# Side-chain preferences of a nanobody against a Bacteroidota carrier domain

The target was a carrier domain-containing protein from Bacteroidota, and the sequence used may represent a single domain of it. The site was largely helical, combining small and aliphatic side chains with acidic ones.

Target sequence: MNENKFIEDFATIFDDTEASELTMDTQFKNLEEWSSLAALGLLAVMEEEYDAELSSKDIEKSETIQDIYNIIKG

Starting nanobody (VHH): QLQLVESGGGLVQAGGSLRLSCTASGSTYAMGWFRQGPGKEREFVASILWRGGSSYYADSVKGRFTISRDNAKNTLYLQMNSLKSEDTAVYYCAAFEFEGGKLTVDHWGKGTRVTVSS

Modelled complex:
């Protein structure tokens, strides 16, 4: 799994936040655009791009984009 | 045009349960529930991705509400248990589209009223 592609895929859930603003260390729940709809969008992107079933609890336990990556990688 | 028809709202005592239903007239990428309480903005409650079945809940309803779907009936459900007065709201069924990596609400139901009395 390519980290740069993962950042790009993660960024697609936002309107104004661009991939260039994000890193694997980004605390994504602190982003201005983070919301319940963004969280649902994250579930959709992970299912669509990675065939991965991310849960509500997975998001709750996660702090950074790296945390989501580690869950998807498995 | 996609049609969403909600049912199951009503008056219930605190601690009680209700089950909301929403029947869709066609296919959607995802479906969910929003609610609008007195003097508040409409807020997300729960949703489910139609294909994979992944679901997401607002913190305020976790452990008390369960979202589910019946593909054969094209129907979305919300089982609401341990109801509180704070759950009093009009509940709206929503259908989502997924384009360009983004979910957006494409259609809204007309809403079903839930009143929780003490």
């Amino acid at each position: 799994m390519n980290e740069n592609k993962f950042i790009e895929d993660f960024a697609t859930i936002f309107d104004d936040t661009e991939a260039s603003e994000l890193t694997m260390d980004t605390q994504f729940k602190n982003l201005e655009e983070w919301s319940s709809l963004a969280a649902l969008g994250l579930l959709a992107v992970m299912e669509e791009e990675y065939d991965a079933e991310l849960s509500s609890k997975d998001i709750e336990k996660s702090e950074t984009i790296q945390d989501i990556y580690n869950i998807i990688k498995g | 045009q996609l049609q969403l028809v909600e049912s199951g709202g009503g008056l219930v005592q605190a601690g009680g349960s209700l089950r909301l239903s929403c029947t869709a007239s066609g296919s959607t990428y995802a479906m969910g529930w929003f609610r609008q309480g007195p003097g508040k903005e409409r807020e997300f409650v729960a949703s489910i991705l139609w294909r994979g079945g992944s679901s997401y809940y607002a913190d305020s309803v976790k452990g008390r509400f369960t979202i589910s779907r019946d593909n054969a009936k094209n129907t979305l459900y919300l089982q609401m248990n341990s109801l509180k007065s704070e759950d009093t709201a009009v509940y709206y069924c929503a259908a989502f589209e997924f384009e360009g990596g983004k979910l957006t609400v494409d259609h809204w139901g007309k809403g079903t009223r839930v009143t929780v009395s003490s």

Residues were numbered sequentially along each chain, without an antibody numbering scheme. All structures and outcomes were computed predictions, and binding was never measured. Each mutant was built on, and compared with, the best design so far, termed the incumbent.

## R51I

Versus the starting design, R51I was predicted to bind worse. Binder R51 had only grazed target E47, and the mutant could not be placed reliably. So slight a contact explained little, although a positive charge may have helped near this acidic residue.

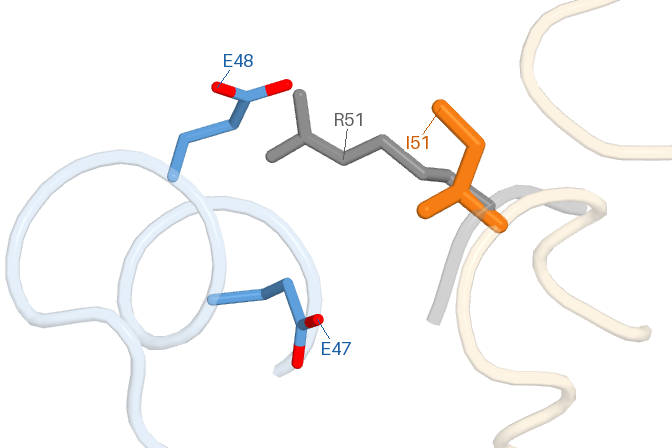
R51I near target E47 and E48, with the old side chain gray, the new one orange and target residues blue. Throughout, dashed lines are the polar contacts of just the one model drawn; a bond that most other predictions lack is treated as absent in the text.

## F96S

The edit F96S was expected to weaken the complex. The binder's phenylalanine had rested against target L37 and L40, whereas serine yielded no dependable model. A small polar group was presumably a poor substitute for a ring covering these leucines.

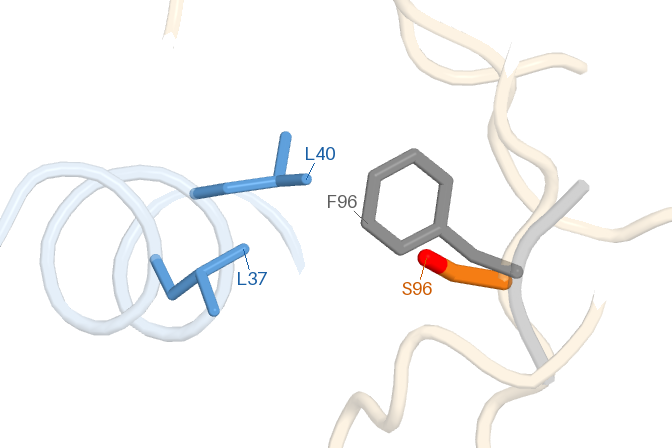
F96S with target L37 and L40.

## K102R

With K102R, the binder was expected to bind about as tightly, and lysine was retained. Both side chains lay against target D15 and formed a salt bridge with it, suggesting that either cationic group could serve.

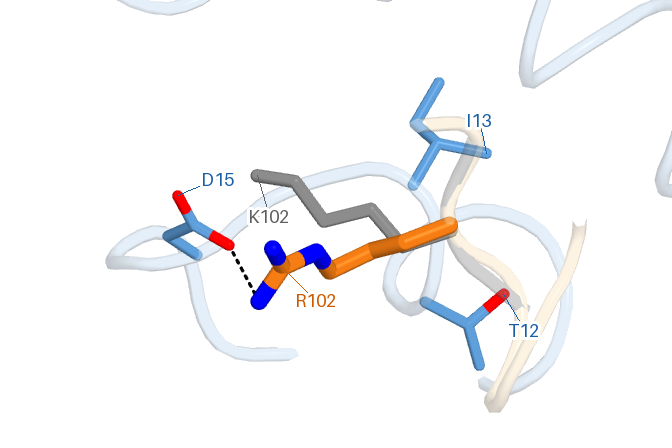
K102R with target T12, I13 and D15.

## F98R

Relative to the incumbent, F98R was predicted to bind better, and it was carried forward. Phenylalanine had contacted target A44, V45 and E48; arginine kept only E48. Elsewhere, binder S54 met target L43, binder G101 formed a backbone-to-backbone hydrogen bond with target T12, and binder L103 lost target A44. Arginine's charge may have suited the acidic surroundings, though no salt bridge was modelled for it.

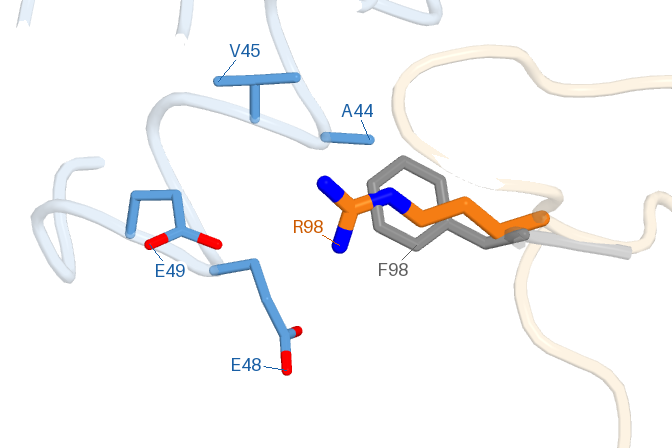
F98R with target A44, V45, E48 and E49.

## F96G

A weaker complex was expected from F96G. In the incumbent, F96 lay against target L40, while glycine made no consistent contact. Together with the serine mutant, this suggested a need for hydrophobic bulk here.

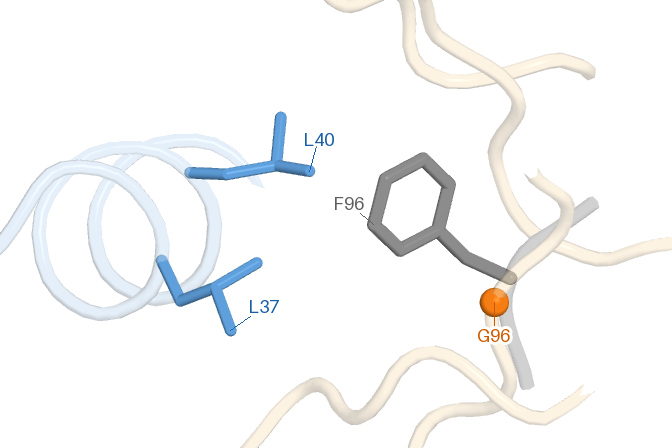
F96G with target L37 and L40.

## Y29H and S54F

With Y29H and S54F, the binder was expected to bind far less tightly. Binder Y29 had contacted target A44 and hydrogen-bonded to target E48, and binder S54 had touched target L43. The mutant's placement was uncertain. The shorter histidine may have failed to replace tyrosine's hydrogen bond, but neither edit was tested alone.

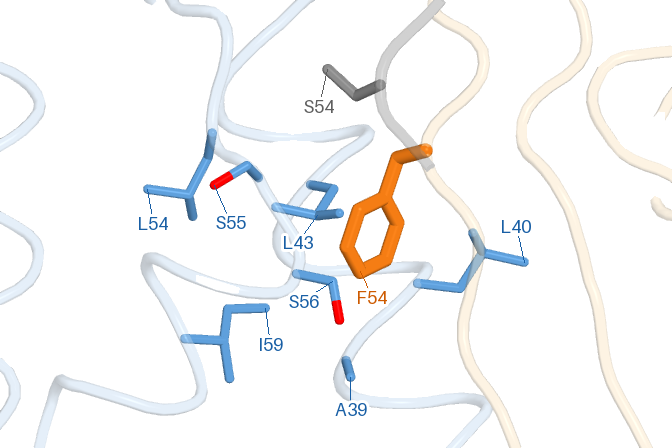
S54F with target residues including L40, L43 and S56.

## S47V

Against the incumbent, S47V was modelled as binding worse. Valine contacted target L40, as serine had. Binder F44 and Y56 gained contact with that leucine, but Y56 also traded target S36 for L43, and binder G101 lost its bond to target T12. The branched side chain may have displaced the interface; additional packing did not ensure a better design.

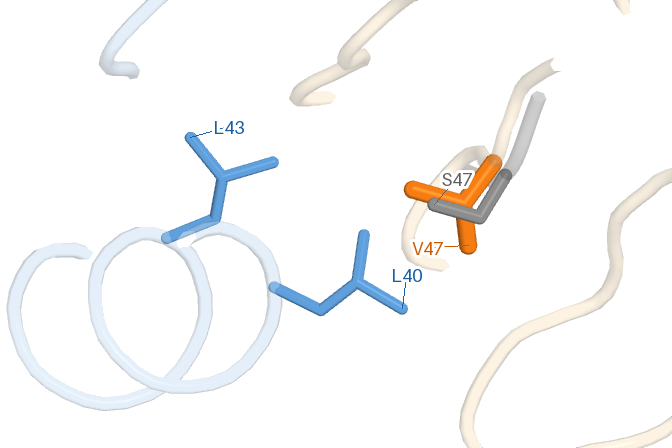
S47V with target L40 and L43.

## G52S

G52S was expected to leave the strength of the complex essentially unchanged, and was not kept. Serine hydrogen-bonded to target E47, as the glycine backbone had. Binder S54 also gained a bond to that glutamate while losing target L43, changes that plausibly offset one another.

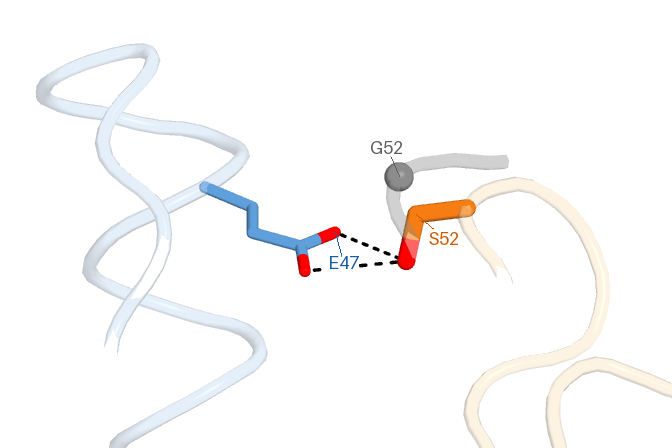
G52S with target E47.

## G53A

With G53A, the nanobody was predicted to bind less tightly. Glycine had only brushed target E47 and E53; alanine made a backbone hydrogen bond to the former and leaned on the latter. Binder S54 also bonded to target E47, but binder Y29 lost its bond to target E48. That loss, or reduced backbone freedom, may have outweighed the gains.

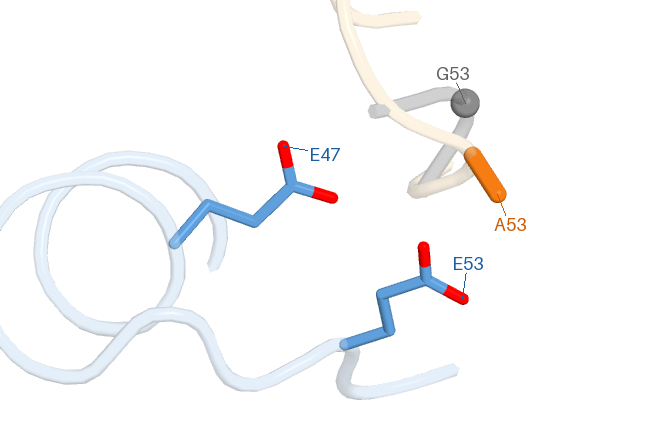
G53A with target E47 and E53.

## R98M and K102Y

Compared with the incumbent, the mutant carrying R98M and K102Y was predicted to bind worse. Methionine contacted target A44 in place of E48. Tyrosine lay along target I13, F14 and D15, its backbone bonded to that of target T12, but lysine's salt bridge to D15 disappeared. Binder L49 also lost target E47, and binder Y57 its backbone bond to target S56. Removing positive charge beside acidic residues was a plausible cause, although the edits could not be separated.

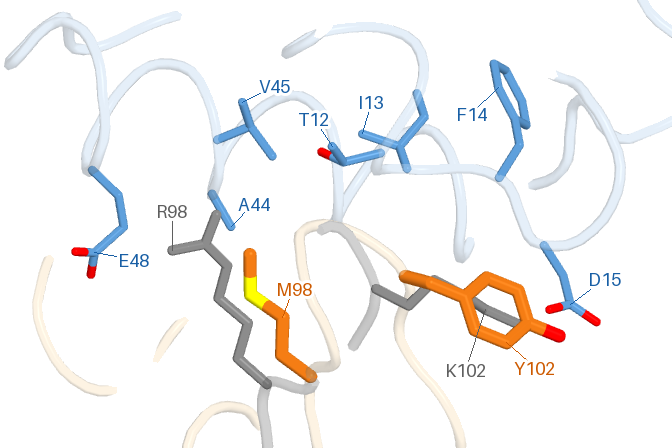
R98M and K102Y with target residues including D15, A44 and E48.

## G52Y and S54Y

Together, G52Y and S54Y were expected to strengthen the complex, and both entered the incumbent. Binder Y52 replaced glycine's backbone bond to target E47 with packing against E47 and E48 and a hydrogen bond to E48. Binder Y54 gave up serine's contact with target L43, lying instead against target E47 and E53 and hydrogen-bonding to E47.

Binder K102 gained a backbone bond to target T12, while binder L49, Y56 and Y57 lost contacts with target E47, I59 and S56, respectively. Tyrosine can cover a glutamate's aliphatic stem while donating a hydrogen bond to its carboxylate, which may explain the pair's benefit.

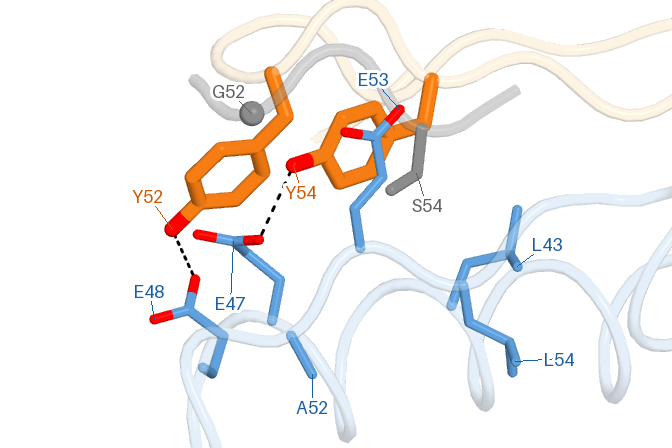
G52Y and S54Y with target residues including E47, E48 and E53.

## L103I

With L103I, the binder was expected to bind more tightly, and the edit was kept. Both isomers contacted target L40 and G41, and binder R98 ceased to pack against target E48. These contacts did not explain the gain; isoleucine's shape may simply have fitted better beside the target glycine.

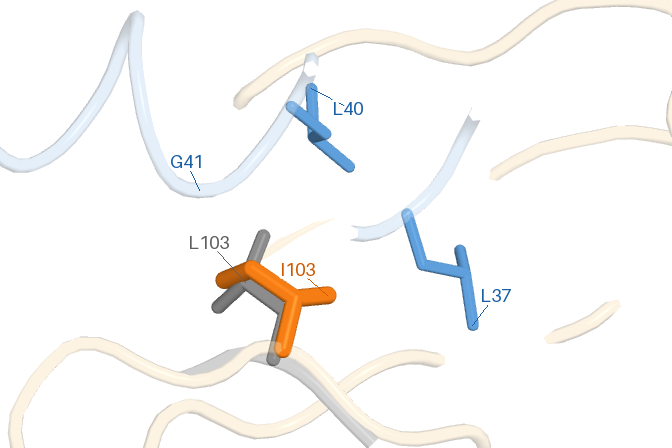
L103I with target L37, L40 and G41.

## R98H and V105I

Versus the incumbent, R98H with V105I was predicted to bind far worse, and no reliable complex emerged. Binder R98 had only skimmed target A44, V45 and E48, and binder V105 target L37, leaving the size of the effect unexplained. Replacing arginine with a mostly neutral histidine may have mattered, but so may the larger isoleucine.

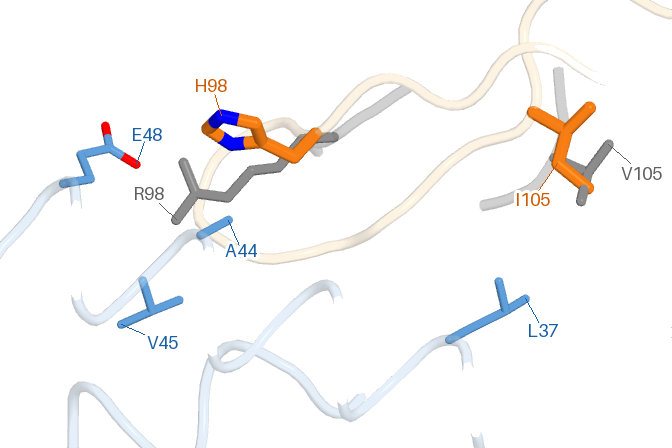
R98H and V105I with target L37, A44, V45 and E48.

## I103V

I103V was expected to weaken the complex greatly. Isoleucine had covered target L40 and G41, whereas the valine mutant could not be positioned with confidence. Valine retains the branching but is one carbon shorter, suggesting that reach mattered here.

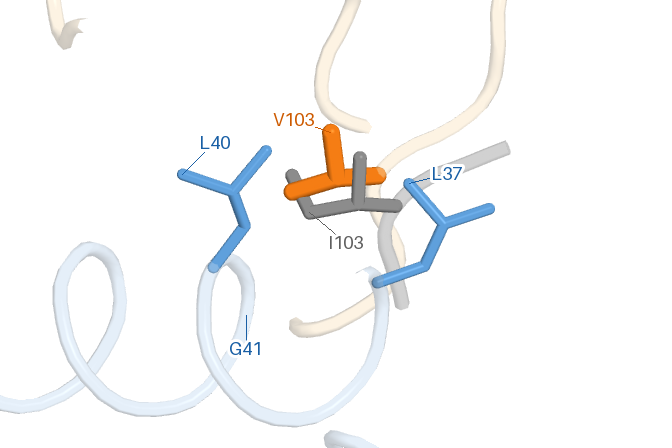
I103V with target L37, L40 and G41.

## Y52N and K102N

With Y52N and K102N, the binder was predicted to bind much less tightly. Binder N52 scarcely reached target E47 and lacked tyrosine's contacts with E48. Binder N102 hydrogen-bonded to target D15, without lysine's salt bridge or its contacts with target T12 and I13. Binder Y29 and Y54 lost their hydrogen bonds, and binder L49 left target L43. New salt bridges from binder R51 and R98 to target E47 and E48, respectively, apparently did not compensate.

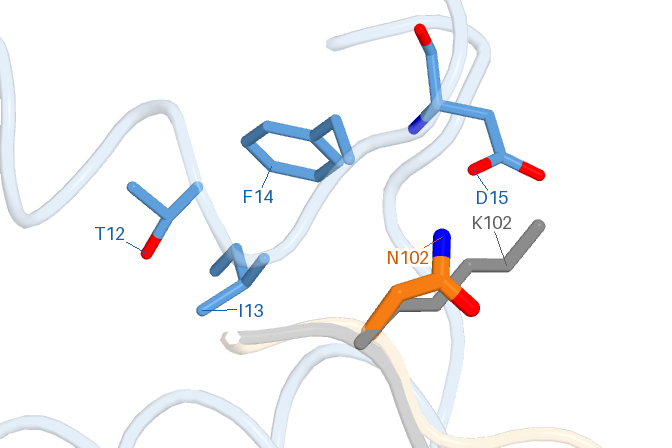
K102N with target T12, I13, F14 and D15.

## S47N and I103T

Relative to the incumbent, S47N with I103T was predicted to bind far worse. Asparagine kept the contact with target L40 and bonded to the backbone of target S36, while threonine met target L37 instead of L40 and G41. Binder Y29 and Y52 lost their bonds to target E48, although binder R98 gained a salt bridge there and binder A30 and Y57 made new contacts. A short residue at binder position 103 may again have been costly, but S47N could also have contributed.

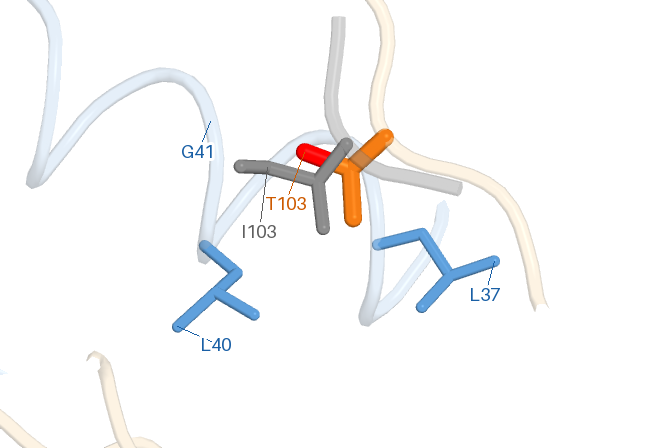
I103T with target L37, L40 and G41.

## The design carrying G52Y, S54Y, F98R and L103I

The best design overall combined G52Y, S54Y, F98R and L103I. It was predicted to bind far better than the start, with a confidently modelled interface.

Final sequence: QLQLVESGGGLVQAGGSLRLSCTASGSTYAMGWFRQGPGKEREFVASILWRYGYSYYADSVKGRFTISRDNAKNTLYLQMNSLKSEDTAVYYCAAFEREGGKITVDHWGKGTRVTVSS

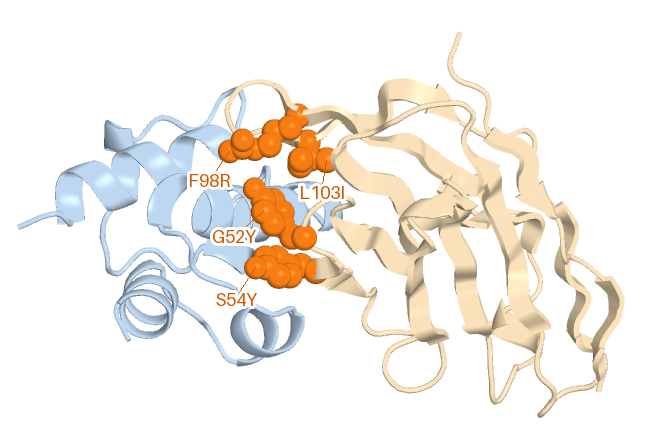
The final complex, with the target pale blue, the binder pale orange and side chains differing from the start as orange spheres.

## What the predictions favored

Around target L40, the predictions favored closely fitted hydrophobic packing: phenylalanine at binder position 96, isoleucine at 103 and a small serine at 47. Binder F44, L49 and Y56 added packing nearby, and binder K62 paired with target E60, but none was varied.

At the target's acidic residues, they favored tyrosines at binder positions 29, 52 and 54, although these were only varied in paired edits. They also favored arginine at 98 and a cation at 102, facing target D15.

The edits to avoid were those that shrank binder positions 96 or 103, enlarged 47 or 53, or removed positive charge at 51 or, on paired evidence, at 98 and 102. New contacts alone were a poor guide: every mutant modelled as losing the hydrogen bond between binder Y29 and target E48 was predicted to bind worse, whatever it gained elsewhere.